Q: What surface of the target does this minibinder cover?

A: The target is a polyketide cyclase/dehydrase from Bacteroidota, and the helical binder covers a largely hydrophobic patch where a helical stretch meets strands and loops. All structures and effects on binding here are computed, with nothing measured in an assay.

Q: The target is MIATFFIYEQFEYDTNRTRNKNIGDMNIPINKNAPVQSSFNIYIDAPKEKVWGLLTNINDWPNWQSDITQAILNQDLGEGVAFKWKAGGLSFNSQIHTMIPEEKLGWTGNTIGAKAIHNWFLSSAGKGTEVYVEESLQGVFPNLFTGYFQKNLDKGVQKNLMELKLVSEK

The starting binder is MASLARFVRRLFSEDSEDAFEILEGMDPEELLRRAREQYPLVKNSGDEKTRKILARIIEVAEEKIRRERRQ

Computed backbone of the complex, before any changes:
């Protein structure tokens, strides 16, 4: 099913499931009471300045994130800024809640029957970058289909991290 | 996220076996109870896309229950 593109079939996912790393300083933490939560990290062999530039260039997301068909940011990125994006046939309305350059990017996402909080953390690791992601997903459909959405969120976060790694290391 | 769009597409498939497969591994009576509990809240909110999907979930769960009771 998810013929995760052959690139993923050629590589083991270089992601690790991580437990709560006691990471603070997001304006909106993930919802610890949400029925669906996911967190992973990955090492990217690229400087964090490059990784950050790729992550925050929201208008370019469709060019390297295979699940994203559209992303529209109409102003400079910053806390409080809204943007829209489409993935998997669903439309998302998002707002940046946290932006600390080269360290933290957090946004909310609203789509049909679901709300998400996306929290991305970057830190230097030698010459490369450690990226940690946590996300929570709540709403009527995550509540009804918790197992299905948990499996798909875990796969989606891992894919997002791997694609960021691939584009960053080019 | 690609999985959510496929989830919805299979739920509305003309082939009822595709819709039943989405519910595989779930207790359809518990799903129906929970979905019916949420339905008036979603309806009253005016979120028509969510309401239609929830109505289809209820319909598929009801049909799955009917099939299981005839065995």

What does F7S/R34Y/T50I/I53L do?

A: Binder Phe7 lies against target Phe145 and Tyr148, and binder Thr50 and Ile53 against target Phe141. Binder Arg34 and Thr50 hydrogen-bond to the target backbone at Asn143 and Gly113. The design is a far poorer predicted binder, with no reliable placement. Losing Phe7's ring is a plausible cause, though no change is isolated.

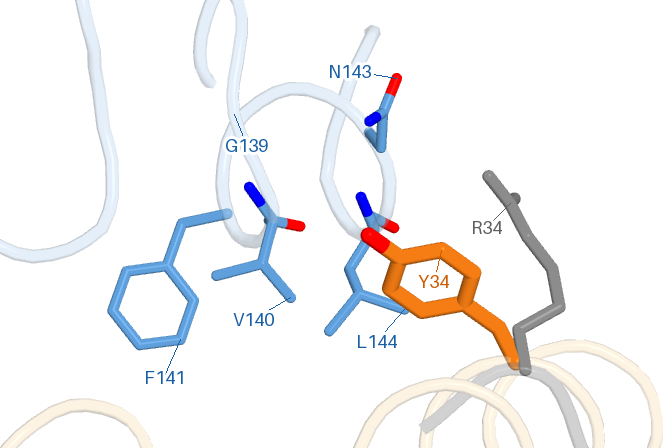
R34Y is laid onto the earlier pose near target Val140, Asn143 and Leu144, with the old side chain gray, the new one orange and target residues blue. Only one of the repeated predictions is pictured each time, with dashes for its possible hydrogen bonds; the discussion ignores those that don't recur across predictions.

Q: What about S3A/R6D/M26Q/I57L?

A: Binder Ser3 meets target Tyr148 and Asn152, Met26 and Ile57 meet target Phe145, and Arg6 has no regular partner. This underperforms the starting design in silico. Asp6 hydrogen-bonds to target Tyr148, but Gln26 trades its Phe145 contact for a backbone hydrogen bond, and Leu57 lacks Ile57's contact with target Phe141. Reduced hydrophobic cover may be the cost.

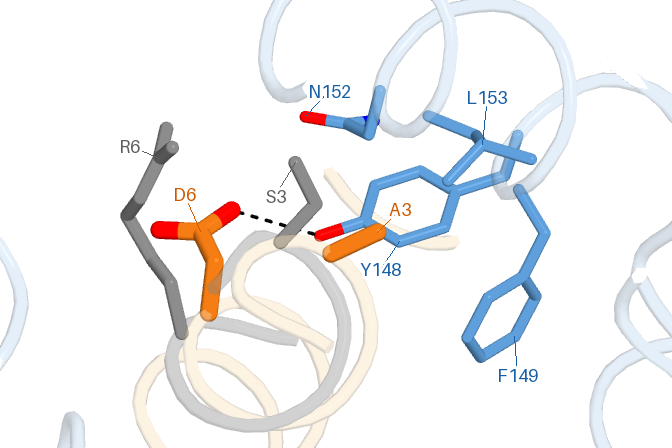
S3A/R6D is shown near target Tyr148 and Asn152, with the old binder laid onto the new pose.

Q: And M1V/A5T/T50I/L54Y?

A: Binder Met1 touches target Phe92 and Ala5 target Gly88, while Thr50 and, faintly, Leu54 reach target Phe141. Predicted binding is about level, so the baseline stays. The binder repositions: Ile50 meets target Ile112, Val140 and Phe141, and Tyr54 hydrogen-bonds to the Val140 backbone, but binder Leu4 leaves target Leu90. Gains and losses may cancel.

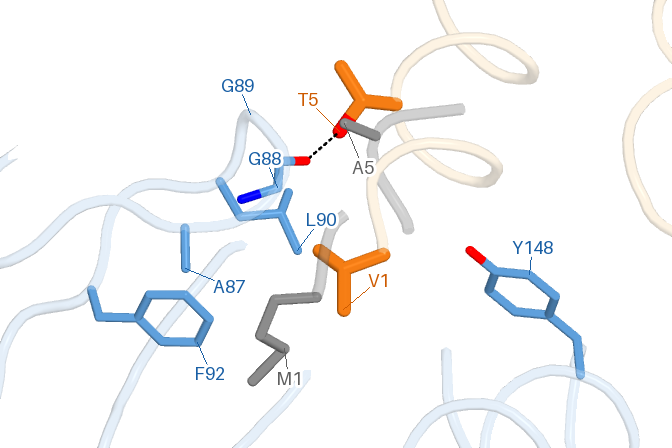
M1V/A5T is shown near target Gly88, Leu90 and Phe92.

Q: How does S3P/L4I/R36K/A61I fare?

A: In the binder's first helix, Ser3 hydrogen-bonds through backbone to target Tyr148, and Leu4 touches target Leu90 and Phe149. Arg36 and Ala61 make no lasting contact. The design outperforms the baseline in silico and replaces it. Pro3 rests against target Phe149, Asn152 and Leu153, while Ile4 additionally reaches Phe92, Thr111, Ala114 and Phe141. Lys36 and Ile61 stay clear, so a snugger hydrophobic fit at the helix start, where proline sits comfortably, is the likely reason.

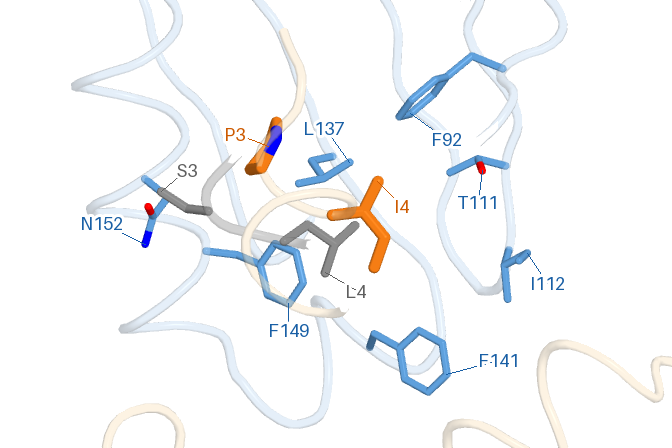
L4I/S3P is shown near target Phe92, Thr111, Phe149 and Asn152.

Q: What happens with L23K/L31Y/R34I/I53L?

A: Binder Leu23 grazes target Phe145, Leu31 covers Leu144 and Phe145, Arg34 bonds to the Asn143 backbone, and Ile53 meets Ile112 and Phe141. The result is a poorer predicted binder. Tyr31 and Leu53 keep those partners, but Lys23 loses touch and Ile34's side chain cannot hydrogen-bond. Binder Ile4 also loses target Phe92 and Thr111, so several small losses may add up.

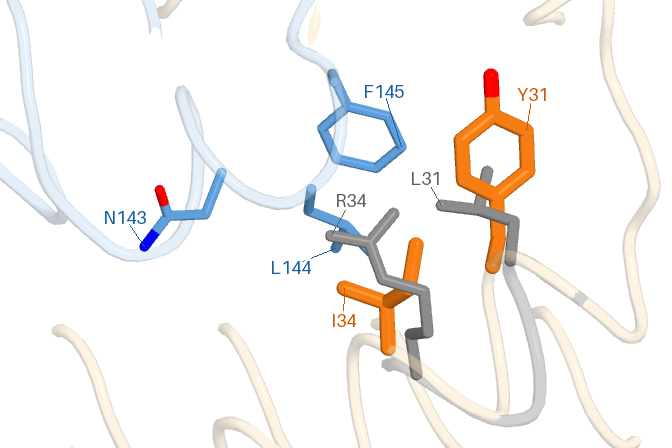
L31Y/R34I is shown beside target Asn143, Leu144 and Phe145.

Q: And M26F/L31F/K49Y/I53F?

A: Binder Met26 and Leu31 adjoin target Phe145, while Lys49 and Ile53 adjoin target Ile112. In silico, the design underperforms. The binder settles differently, Phe26 and Tyr49 find no stable partner, and binder Pro3 leaves target Phe149. The added rings may be too bulky to fit together.

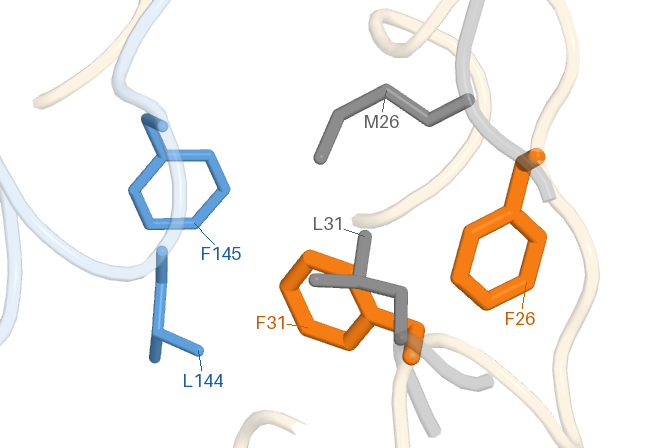
L31F/M26F is shown beside target Leu144 and Phe145.

Q: What does A5G/V8L/I57A give?

A: Binder Ala5 touches target Gly88 and Leu90, Val8 touches Leu90, and Ile57 lies against Phe141 and Phe145. This is a better predicted binder and becomes the baseline. Gly5 only skims the target, Leu8 keeps Leu90, and Ala57 keeps just Phe145. Smaller side chains might ease crowding, but the contacts don't clearly explain the gain.

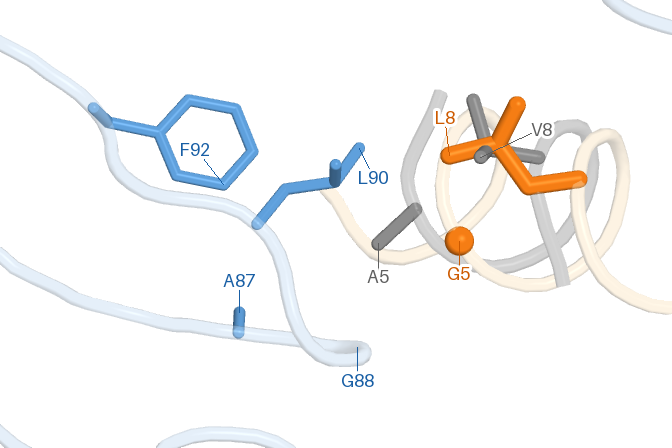
A5G/V8L is shown near target Gly88, Leu90 and Phe92.

Q: How about I4V/F7Y/L23Y/M26S?

A: Binder Ile4 sits among target Leu90, Thr111, Ala114 and Phe149, and Phe7 among Phe141, Phe145, Tyr148 and Phe149. Binder Leu23 and Met26 touch Phe145. The design underperforms in silico. The binder moves, and none of the new residues holds a contact. Valine may underfill its pocket, and tyrosine's hydroxyl may suit the aromatic cluster poorly.

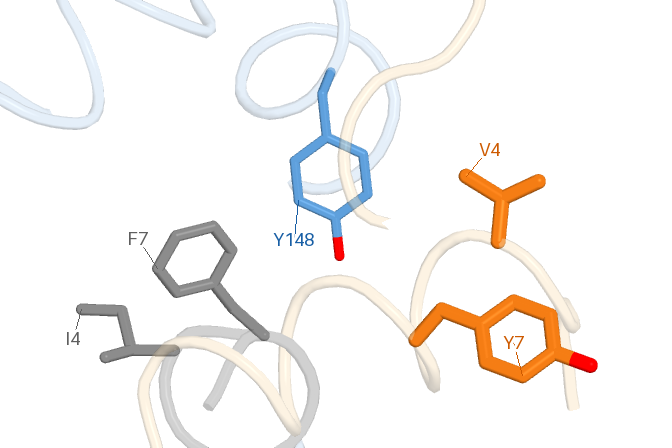
I4V/F7Y is shown near target Tyr148, with the old binder laid onto the new pose.

Q: And G5A/R10W/L31P/T50R?

A: Binder Gly5 skims target Gly88 and Leu90, Arg10 lies along Tyr148, Leu31 covers Leu144 and Phe145, and Thr50 meets Phe141. A far poorer predicted binder results, without a dependable binding position. Proline could distort the binder's third helix, and Arg50 would bring a charge to a hydrophobic patch. Either might contribute.

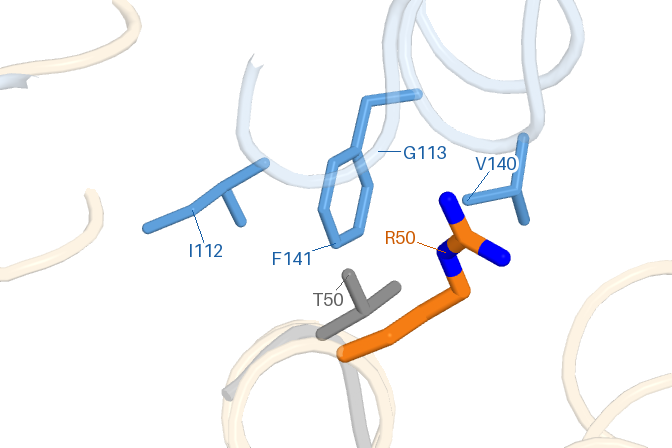
T50R is laid onto the earlier pose near target Ile112, Val140 and Phe141.

Q: What comes of R6M/M26E/R34W/I53L?

A: Binder Arg6 hydrogen-bonds to target Tyr8, Tyr148 and Asn152, and Arg34 to the Asn143 backbone. Binder Met26 meets target Phe145, and Ile53 meets Ile112 and Phe141. It underperforms the baseline in silico. Leu53 keeps its partners, but Met6, Glu26 and Trp34 only brush the target. The lost hydrogen bonds probably contribute.

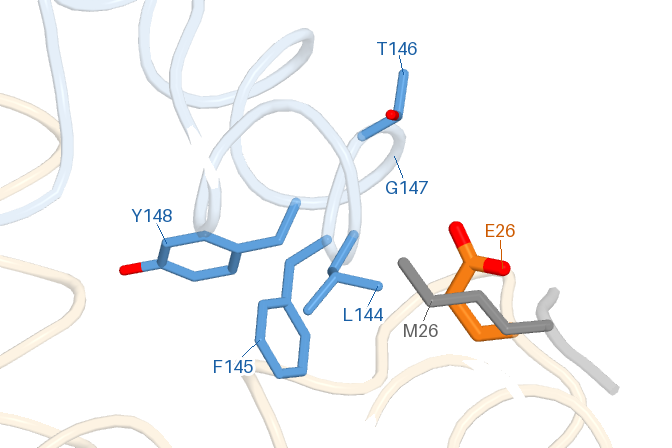
M26E is shown near target Leu144, Phe145 and Thr146.

Q: And R6D/I53V?

A: Binder Arg6 again starts with those hydrogen bonds, and Ile53 with target Ile112 and Phe141. This pair makes a better predicted binder and is carried forward. Asp6 and binder Arg10 both hydrogen-bond to target Tyr148. Val53 keeps Phe141, which binder Ile4 regains. Asp6 may help orient Arg10 one helical turn away, but R6D also appeared in a poorer design, so context or Val53 may matter.

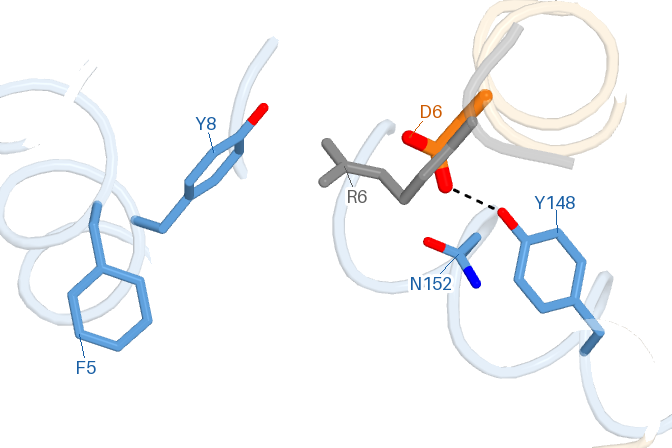
R6D is shown near target Tyr8, Tyr148 and Asn152.

Q: What about I22V/A35V/P40R/T50I?

A: Binder Ile22 touches target Phe145, Ala35 grazes Leu144, and Pro40 has no regular partner. Thr50 meets target Phe141 and bonds to the Gly113 backbone. The design outperforms in silico, giving a new baseline. Val22 keeps Phe145, Val35 rests against Leu144, and Arg40 stays clear. Ile50 exchanges the hydrogen bond for contact with Ile112 and Val140 as well as Phe141. Fuller hydrophobic cover probably helps, although T50I brought no net gain in earlier combinations.

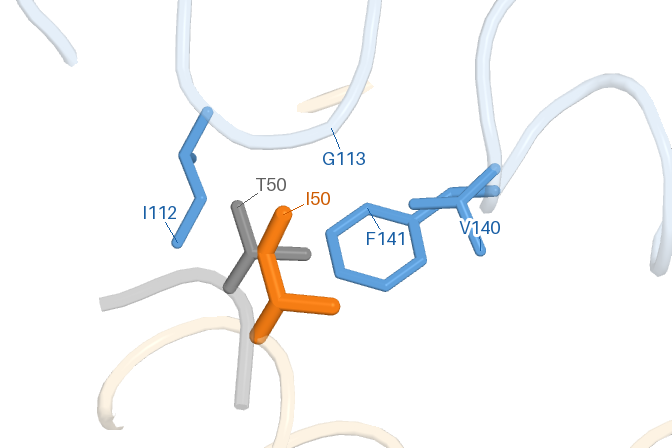
T50I is shown near target Ile112, Gly113, Val140 and Phe141.

Q: What does E24A/L54A do?

A: Binder Glu24 forms a salt bridge with target Lys151, and Leu54 touches target Phe141. The design is a poorer predicted binder. Ala24 makes a backbone hydrogen bond with target Tyr148, but the salt bridge is gone and Ala54 no longer reaches the target. Both losses could matter, as could binder Met1 slipping from target Gly109, Asn110 and Glu135.

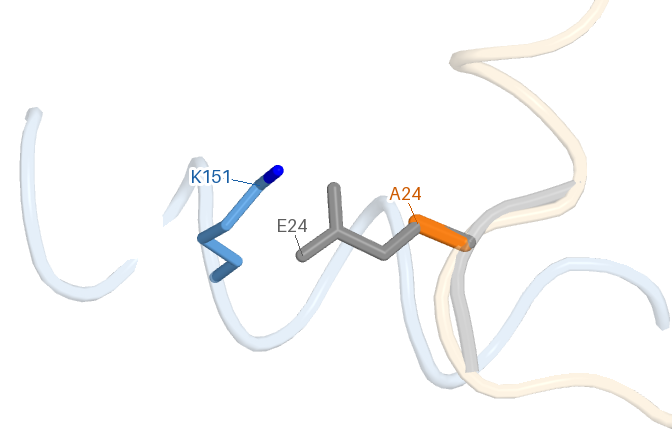
E24A is shown beside target Lys151.

Q: And P3L/F7R/E21D?

A: Binder Pro3 rests against target Phe149, Asn152 and Leu153, Phe7 sits in the aromatic cluster, and Glu21 grazes target Tyr148. This underperforms by a wide margin in silico. The binder is displaced, and none of the new residues stays in contact. Putting charged arginine among the rings is a likely cause, though losing Pro3 may contribute.

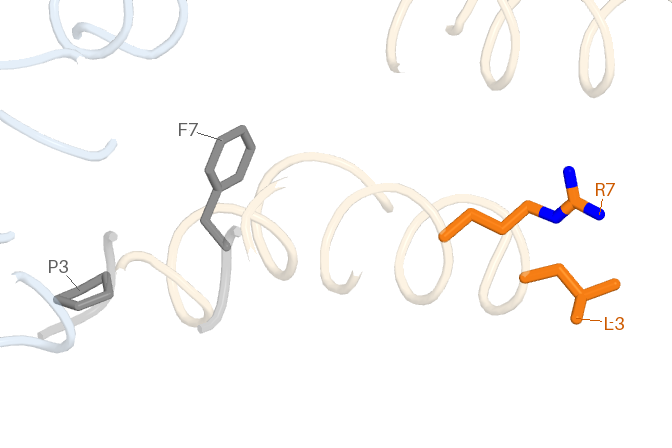
F7R/P3L is shown with the old binder laid onto the new pose and no target residue close enough to draw.

Q: How does M1L/D6T/V22Y compare?

A: Binder Met1 lies among target Trp85, Phe92, His118 and neighboring strand residues, with a backbone hydrogen bond to Glu135. Asp6 bonds to target Tyr148, and Val22 touches Phe145. It is a poorer predicted binder. Leu1 keeps most partners and Tyr22 adds Tyr148, but both Thr6 and binder Arg10 lack the hydrogen bonds to Tyr148, which may explain the decline.

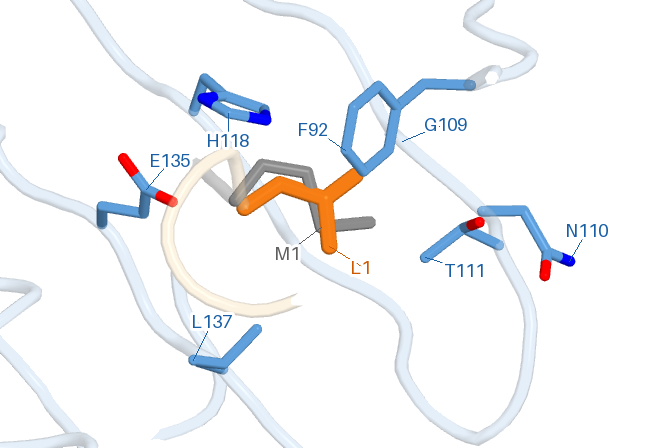
M1L is shown near target Phe92, Thr111, His118 and Glu135.

Q: Which design is best overall?

A: The one combining S3P/L4I/R36K/A61I, A5G/V8L/I57A, R6D/I53V and I22V/A35V/P40R/T50I. It is a far better predicted binder than the start, with a confidently modelled interface. Its sequence is MAPIGDFLRRLFSEDSEDAFEVLEGMDPEELLRRVKEQYRLVKNSGDEKIRKVLARAIEVIEEKIRRERRQ

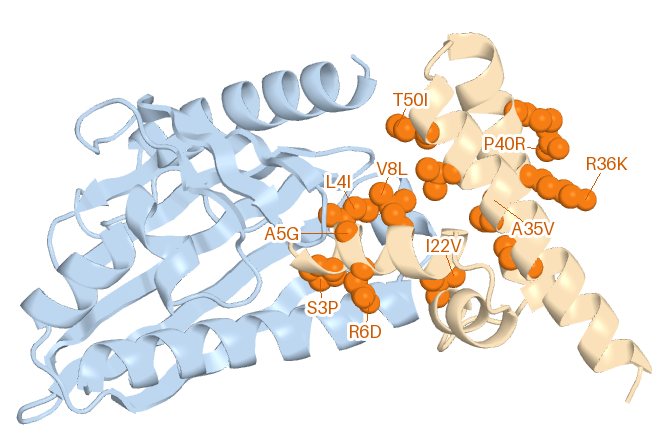
The final complex has the target in pale blue, the binder in pale orange and side chains that differ from the start as orange spheres.

Q: What does this target want from a binder?

A: The predictions favor a close hydrophobic fit led by the binder's first helix. Met1 lies against the target's strands, Pro3 and Ile4 flank target Phe149, Leu8 meets Leu90, and Phe7 fills the cluster of Phe141, Phe145, Tyr148 and Phe149. Aliphatic side chains complete the cover: binder Ile50, Val53 and Leu54 on target Phe141, Leu31 and Val35 on Leu144, and Val22 and Ala57 on Phe145.

They also favor polar partners around that patch: binder Asp6 and Arg10 for target Tyr148, Glu24 for Lys151, and Arg34 for the Asn143 backbone. Since changes always came in groups, individual roles are inferred, but the predictions argue against replacing binder Phe7 or Arg34, putting charge at positions 7 or 50, placing proline at 31, or crowding the interface with several new aromatic rings.